Substitutions in a minibinder against a bacterial CARDB domain protein

The target is a CARDB domain-containing protein from Bacteria candidate phyla, possibly just one domain of it.

Target sequence: MPLHGSRLLTVTALLLALPLAEAAADPKLTLTTWRIEPSTVKENQPWTVKLWVGNLGNEAPKKPFTVQVLGCDKEYAKCEKVYATQEIKTGTPDLAPGKLPGREIVMEIKQGLAKGEHFILVVVDAKKDNGDSIRKQVRVPVGFQKF

Starting minibinder: MEFENVSKMSYEEKVELAKKVAKEYENMSPEELEKRINSLIEEAYSKGFPSVAFVLIYAIAEEGKFTEKQDEVLERVLSSRLFEMIEKEKEEKQ

Folding the sequences together gives this model.
Amino acid sequence: MPLHGSRLLTVTALLLALPLAEAAADPKLTLTTWRIEPSTVKENQPWTVKLWVGNLGNEAPKKPFTVQVLGCDKEYAKCEKVYATQEIKTGTPDLAPGKLPGREIVMEIKQGLAKGEHFILVVVDAKKDNGDSIRKQVRVPVGFQKF
Amino acid sequence: MEFENVSKMSYEEKVELAKKVAKEYENMSPEELEKRINSLIEEAYSKGFPSVAFVLIYAIAEEGKFTEKQDEVLERVLSSRLFEMIEKEKEEKQ
């Protein structure tokens, strides 16, 4: 960053405050684990994404957060299809600091998928209400029989 | 390991501990690493702090400079052991 005199003063104060603020204030949500149900998704049938969201941080999340299941192109460059969206209420023990596996979130999707490969993006805290979003790419083959 | 003491650490303190542990783990074969993280999880269960072990292992996996095979081990074991915990919690609610 270029030389801003006010920034030098701000940086000094920020450095002294950052460790204390982070230690006292910050949730850190994580996608602890996830599962697609059924394990073999059938063409044009309902399917489910189960998520467990935990908190690795120092404080409980204070704001609700949005979870989404999106459909993307194969490069995950455009994720315009919305299969499911939920707002997750907070203030419960399963989101306490260090509590794993955390909150179970069940994303039931009645809209079936066509036969083929689907490139799914699971987004936790899409609006960044409690810090950074978590984005998990999930490849879902549809209409293949597993032996 | 002193799991009760780790449980009282801030996340930042856990990250610093994870960096130290990761340096040791980076020198292990994938097979040694799998044995070590399973042993850590079992010890944590026996002492009543399984979540502490999982948080620490997440931090170790993030902070360490692991090979692709080591990363595969960390991911697989962590996921497997977390689903075991999830299933146990369902049974205890019965």
């Amino acid at each position: 960053m270029p030389l801003h005199g006010s920034r030098l003063l701000t940086v000094t104060a920020l450095l002294l405050a950052l460790p204390l603020a982070e230690a006292a204030a910050d949730p850190k949500l994580t996608l602890t684990t996830w599962r697609i149900e059924p394990s073999t998704v059938k063409e044009n049938q309902p399917w489910t994404v189960k998520l467990w969201v935990g908190n690795l941080g120092n404080e409980a999340p204070k704001k609700p957060f949005t979870v989404q299941v999106l459909g993307c192109d194969k490069e995950y460059a455009k994720c315009e299809k919305v299969y499911a969206t939920q707002e997750i209420k907070t203030g419960t023990p399963d989101l306490a600091p260090g509590k794993l596996p955390g909150r179970e979130i069940v994303m039931e999707i009645k809209q079936g998928l066509a036969k083929g490969e689907h490139f799914i993006l699971v987004v936790v805290d899409a609006k960044k209400d409690n810090g950074d979003s978590i984005r998990k790419q999930v490849r879902v083959p549809v209409g293949f029989q597993k032996f | 390991m002193e799991f009760e003491n780790v449980s009282k650490m801030s996340y930042e303190e856990k990250v610093e501990l994870a960096k130290k542990v990761a340096k040791e783990y980076e020198n292990m074969s994938p097979e040694e690493l799998e044995k070590r993280i399973n042993s850590l999880i079992e010890e944590a269960y026996s002492k009543g702090f399984p979540s502490v072990a999982f948080v620490l292992i997440y931090a170790i996996a993030e902070e360490g400079k692991f090979t692709e095979k080591q990363d595969e081990v960390l991911e697989r074991v962590l996921s497997s052991r977390l689903f075991e915990m999830i299933e146990k919690e369902k049974e205890e609610k019965q």

All structures and binding effects here were computed, so however plausible they look, none has been measured.

Trial 1 was Y58F, in the binder's fourth helix, where the tyrosine lay against target T32 and L100 and hydrogen-bonded to the T32 backbone. It was predicted to improve binding and became the working design. The binder shifted, and the phenylalanine kept both packing partners while adding target L56. Nonpolar contact with the leucines was probably worth more than the hydroxyl's bond.

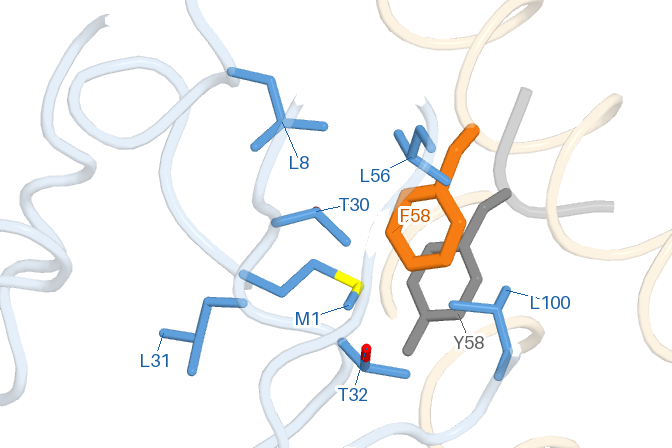
Y58F near target T32, L56 and L100, with the old side chain gray, the new one orange and target residues blue. These views use one predicted model apiece and draw its polar contacts as dashes; only those that persist from model to model count as bonds in the text.

Trial 2, V55W, replaced a helix 4 valine that rested on target L56, G98 and L100. Binding was predicted to be greatly impaired. The tryptophan hydrogen-bonded to the L56 backbone but left L100, and binder Y11 lost contacts with target K28 and L56 and its backbone bond to N58. The large ring probably crowded the site.

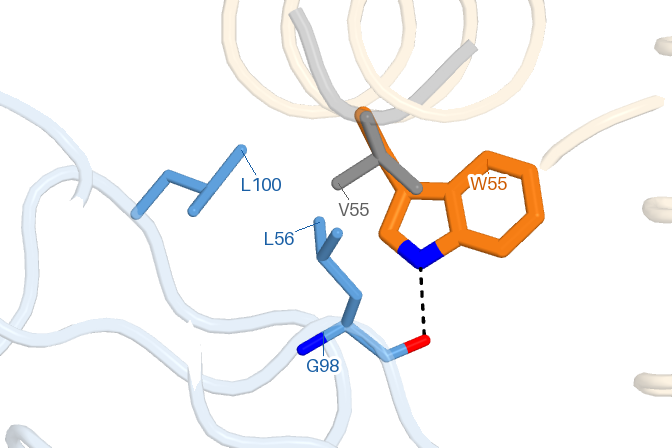
V55W with target L56, G98 and L100.

In trial 3, S79A removed a helix 5 hydroxyl that hydrogen-bonded to target T33. The substitution was predicted to be neutral and was not kept. Alanine only grazed T33, suggesting that the bond contributed little.

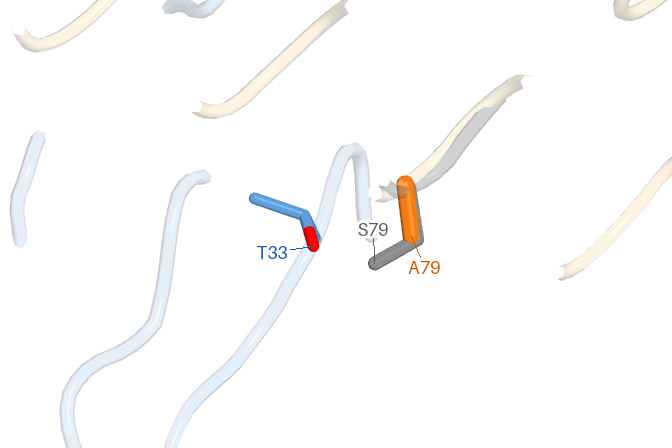
S79A beside target T33.

Trial 4 tested E62A, at a helix 4 glutamate that formed a salt bridge with target K28. This was predicted to be strongly deleterious. Alanine made no lasting contact with the target, so the missing charge pair was the likely cause.

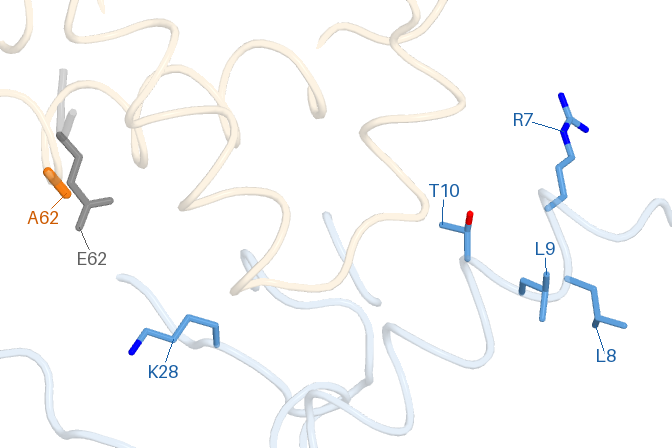
E62A with target K28 and the stretch from R7 to T10.

Trial 5 returned to the serine bonded to target T33, with S79Y. It was predicted to impair binding severely. The tyrosine scarcely met T33, and the binder moved. Binder K14 gained a bond to the target's L56 backbone, but Y11 and E12 lost their bonds to target N58, and Y11 left G57. Since alanine had been tolerated, bulk was the likelier problem than the lost bond.

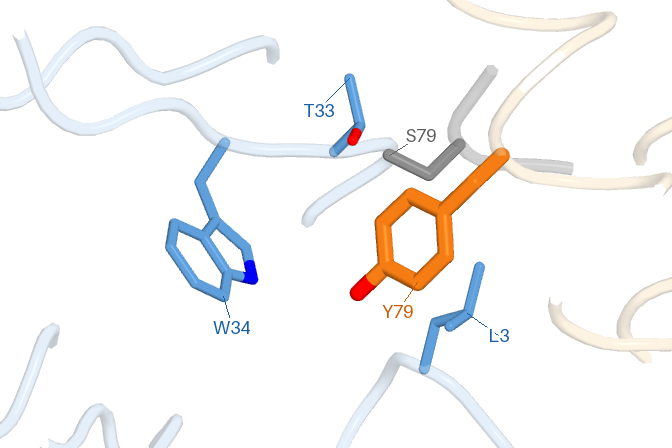
S79Y near target L3, T33 and W34.

Trial 6 was M85Y, in helix 5, where methionine covered target L100 and P101. The predicted effect was deleterious. Tyrosine held only P101, and the salt bridge between binder E62 and target K28 disappeared too. A rigid ring may follow this loop less well than a flexible chain.

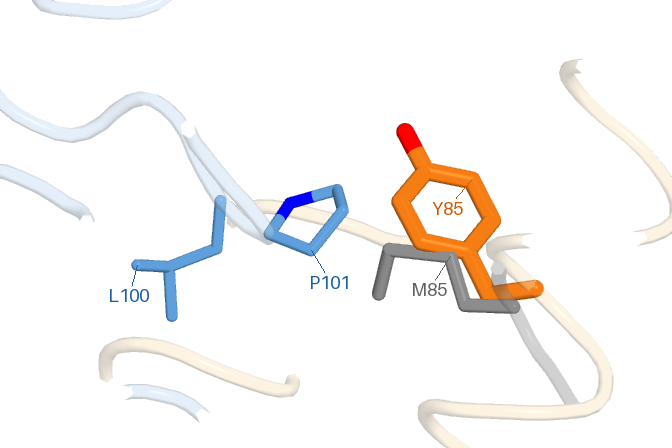
M85Y against target L100 and P101.

In trial 7, F83Q replaced a helix 5 ring that nestled against target T33, W34, R35 and W52. A large impairment of binding was predicted. Glutamine offered just a hydrogen bond to R35, apparently a poor exchange for broad aromatic packing across the target's strands.

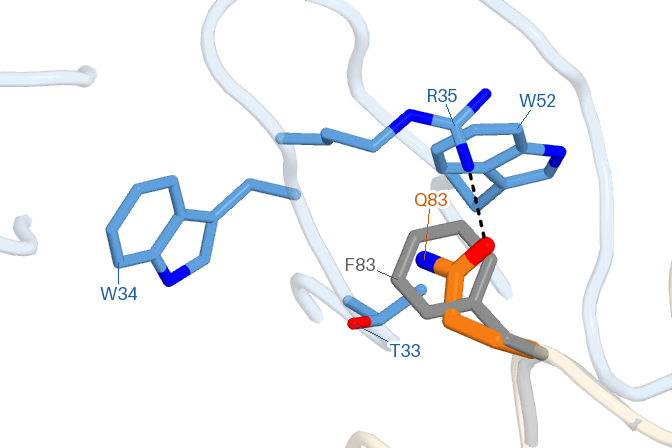
F83Q with target T33, W34, R35 and W52, the old binder superposed on the new pose.

Trial 8, F54N, changed a helix 4 phenylalanine that only brushed target L100. It was predicted to be highly deleterious. Asparagine actually packed against L100, but the binder shifted and its Y11 lost the backbone bond to target N58. The local contacts explain little here; the ring may have supported the binder's own fold.

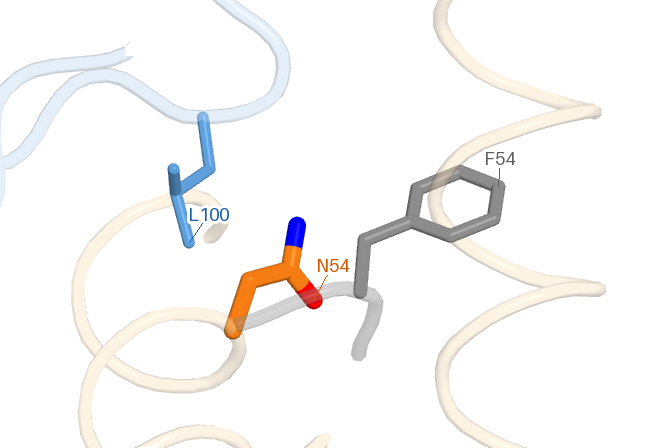
F54N beside target L100.

Trial 9 introduced L82D at a helix 5 leucine that leaned on target T32. Binding was predicted to suffer severely. The variant could not be placed reliably on the target, leaving no contacts to interpret. Burying a carboxylate where a hydrocarbon had been was plausibly too costly.

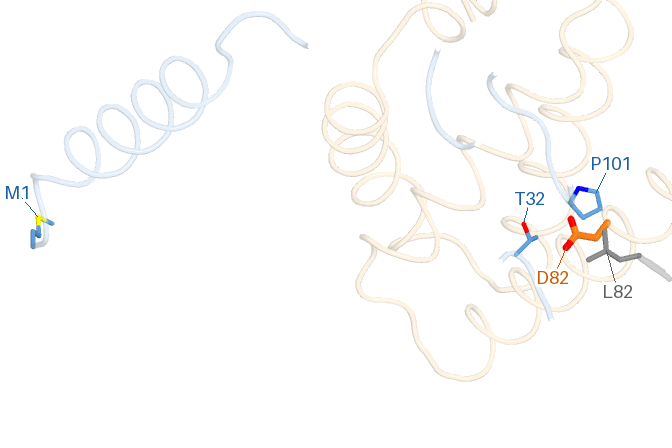
L82D near target M1, T32 and P101.

Trial 10 revisited the glutamate paired with target K28, using E62I. The substitution was predicted to impair binding greatly. Isoleucine found no stable partner, binder Y11 and E12 lost their bonds to target N58, and Y11 came off G57. With both a small and a larger nonpolar residue faring badly, the negative charge was probably what mattered.

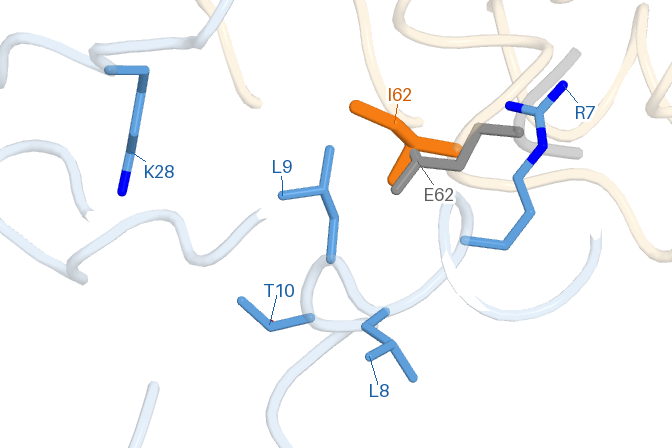
E62I with target K28 and residues R7 to T10.

In trial 11, F54R put arginine in place of the phenylalanine that skimmed target L100. This was predicted to be strongly deleterious, and no dependable binding arrangement emerged. Together with the asparagine result, it suggested that the position needs a hydrophobic side chain despite its light contact with the target.

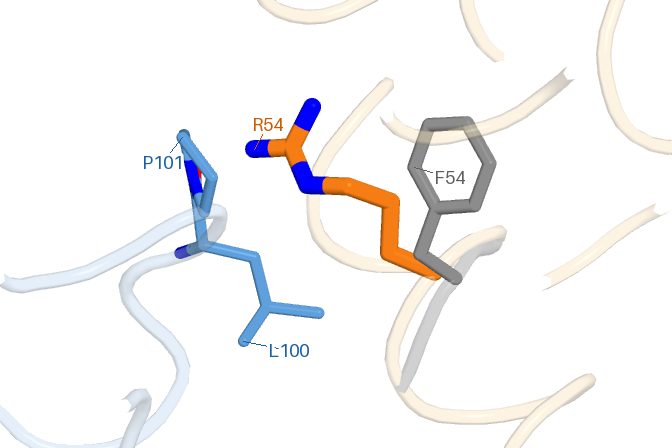
F54R near target L100 and P101, the variant superposed on the earlier design's pose.

Trial 12 was G64D, at a binder loop glycine with no persistent target contact. The predicted effect was neutral, and the glycine stayed. Aspartate did not engage the target either, which probably explains why the added charge made little difference.

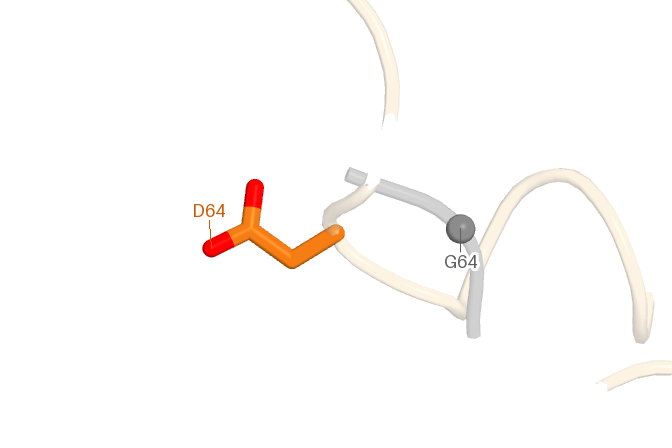
G64D, the old binder superposed on the new pose, with no target residue near enough to draw.

Trial 13, L82M, again replaced the leucine resting on target T32. It was predicted to be beneficial and joined Y58F in the working design. Methionine reached target T33, L100 and P101 as well as T32. Binder F54 now packed against L100 and E75 hydrogen-bonded to target W34, although binder S51 and V55 lost their contacts with L100. Unlike aspartate, the long, flexible, nonpolar chain seemed well suited to spanning the space between strand and loop.

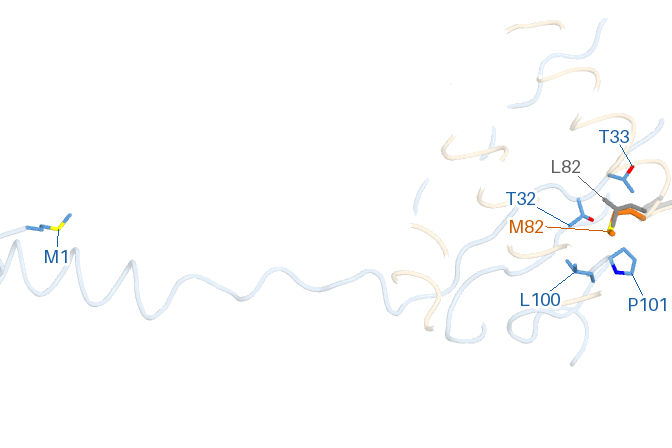
L82M among target T32, T33, L100 and P101.

Trial 14 tested Y11M in helix 2, where tyrosine lay along target K28, L56 and G57 and made a backbone hydrogen bond with N58. Binding was predicted to be much impaired. Methionine touched L56, G57, N58, P97 and G98, but gave up K28 and the bond. Other contacts were reshuffled, with binder F54 leaving target L100 and E75 losing its bond to W34. The tyrosine probably held this end of the binder in position in a way the new contacts could not.

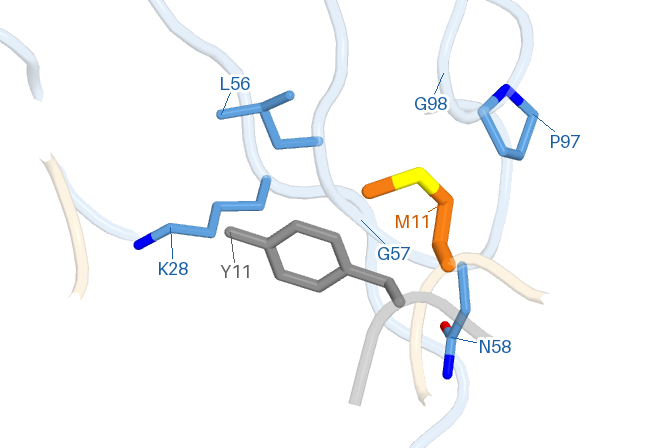
Y11M with target K28, L56, G57, N58, P97 and G98.

In trial 15, E75V replaced a helix 5 glutamate that hydrogen-bonded to target W34 and formed a salt bridge with K136. The change was predicted to impair binding. Valine made only glancing contact with K136, and binder M85 slipped off target L100. Binder K90 moved away from the like charge of target R35, but this apparently did not make up for the lost polar interactions.

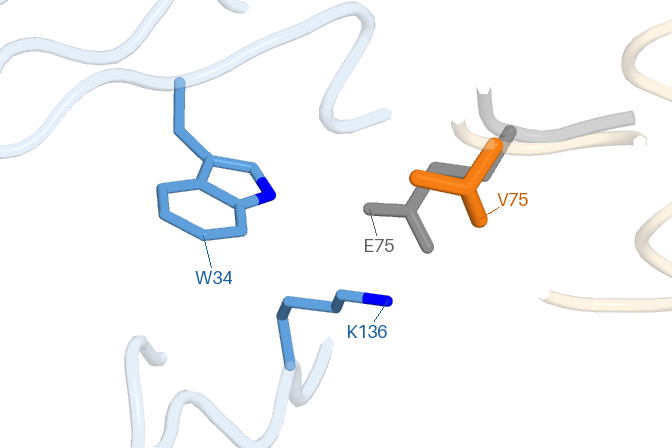
E75V beside target W34 and K136.

Trial 16 was A59V, at a helix 4 alanine that had no consistent contact with the target. It was predicted to be neutral and was not adopted. Valine just reached target L56, while binder V55 picked up target G98 and L100. There seemed to be room for the extra bulk but little to gain from it.

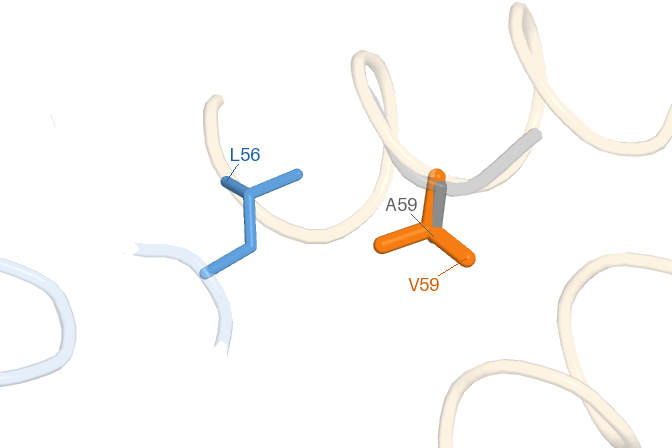
A59V near target L56.

The best design overall carried Y58F/L82M. It was predicted to bind far better than the starting minibinder, with a confidently modelled interface.

Final minibinder: MEFENVSKMSYEEKVELAKKVAKEYENMSPEELEKRINSLIEEAYSKGFPSVAFVLIFAIAEEGKFTEKQDEVLERVLSSRMFEMIEKEKEEKQ

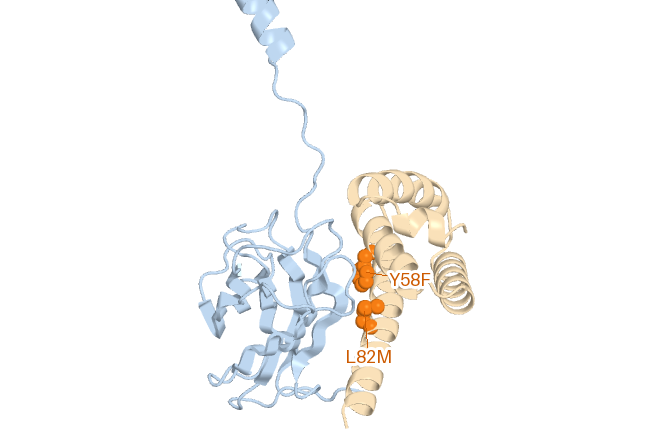
The final complex, with the target pale blue, the binder pale orange and the substituted side chains as orange spheres.

Against this target, the predictions favor a nonpolar center covering T32, T33, W52, L56, L100 and P101. On the binder, that means phenylalanine rather than tyrosine at 58, flexible methionines at 82 and 85, and an aromatic ring at 83 against the strands. A hydrophobic residue at 54 and a compact one at 55 appear to complete the patch. Binder I86 also packed against target W52 and P101, but was never varied.

Around that center, the predictions favor glutamates at binder positions 62 and 75, paired with target K28 and K136, and tyrosine at 11 against the target's L56 to N58 loop. Position 79 seems to need a small side chain more than a hydrogen bond, while 59 and 64 each tolerated the one substitution tried. The changes they argue against are large rings at 55, 79 or 85, polar or charged residues at 54, 82 or 83, and the removal of either salt bridge.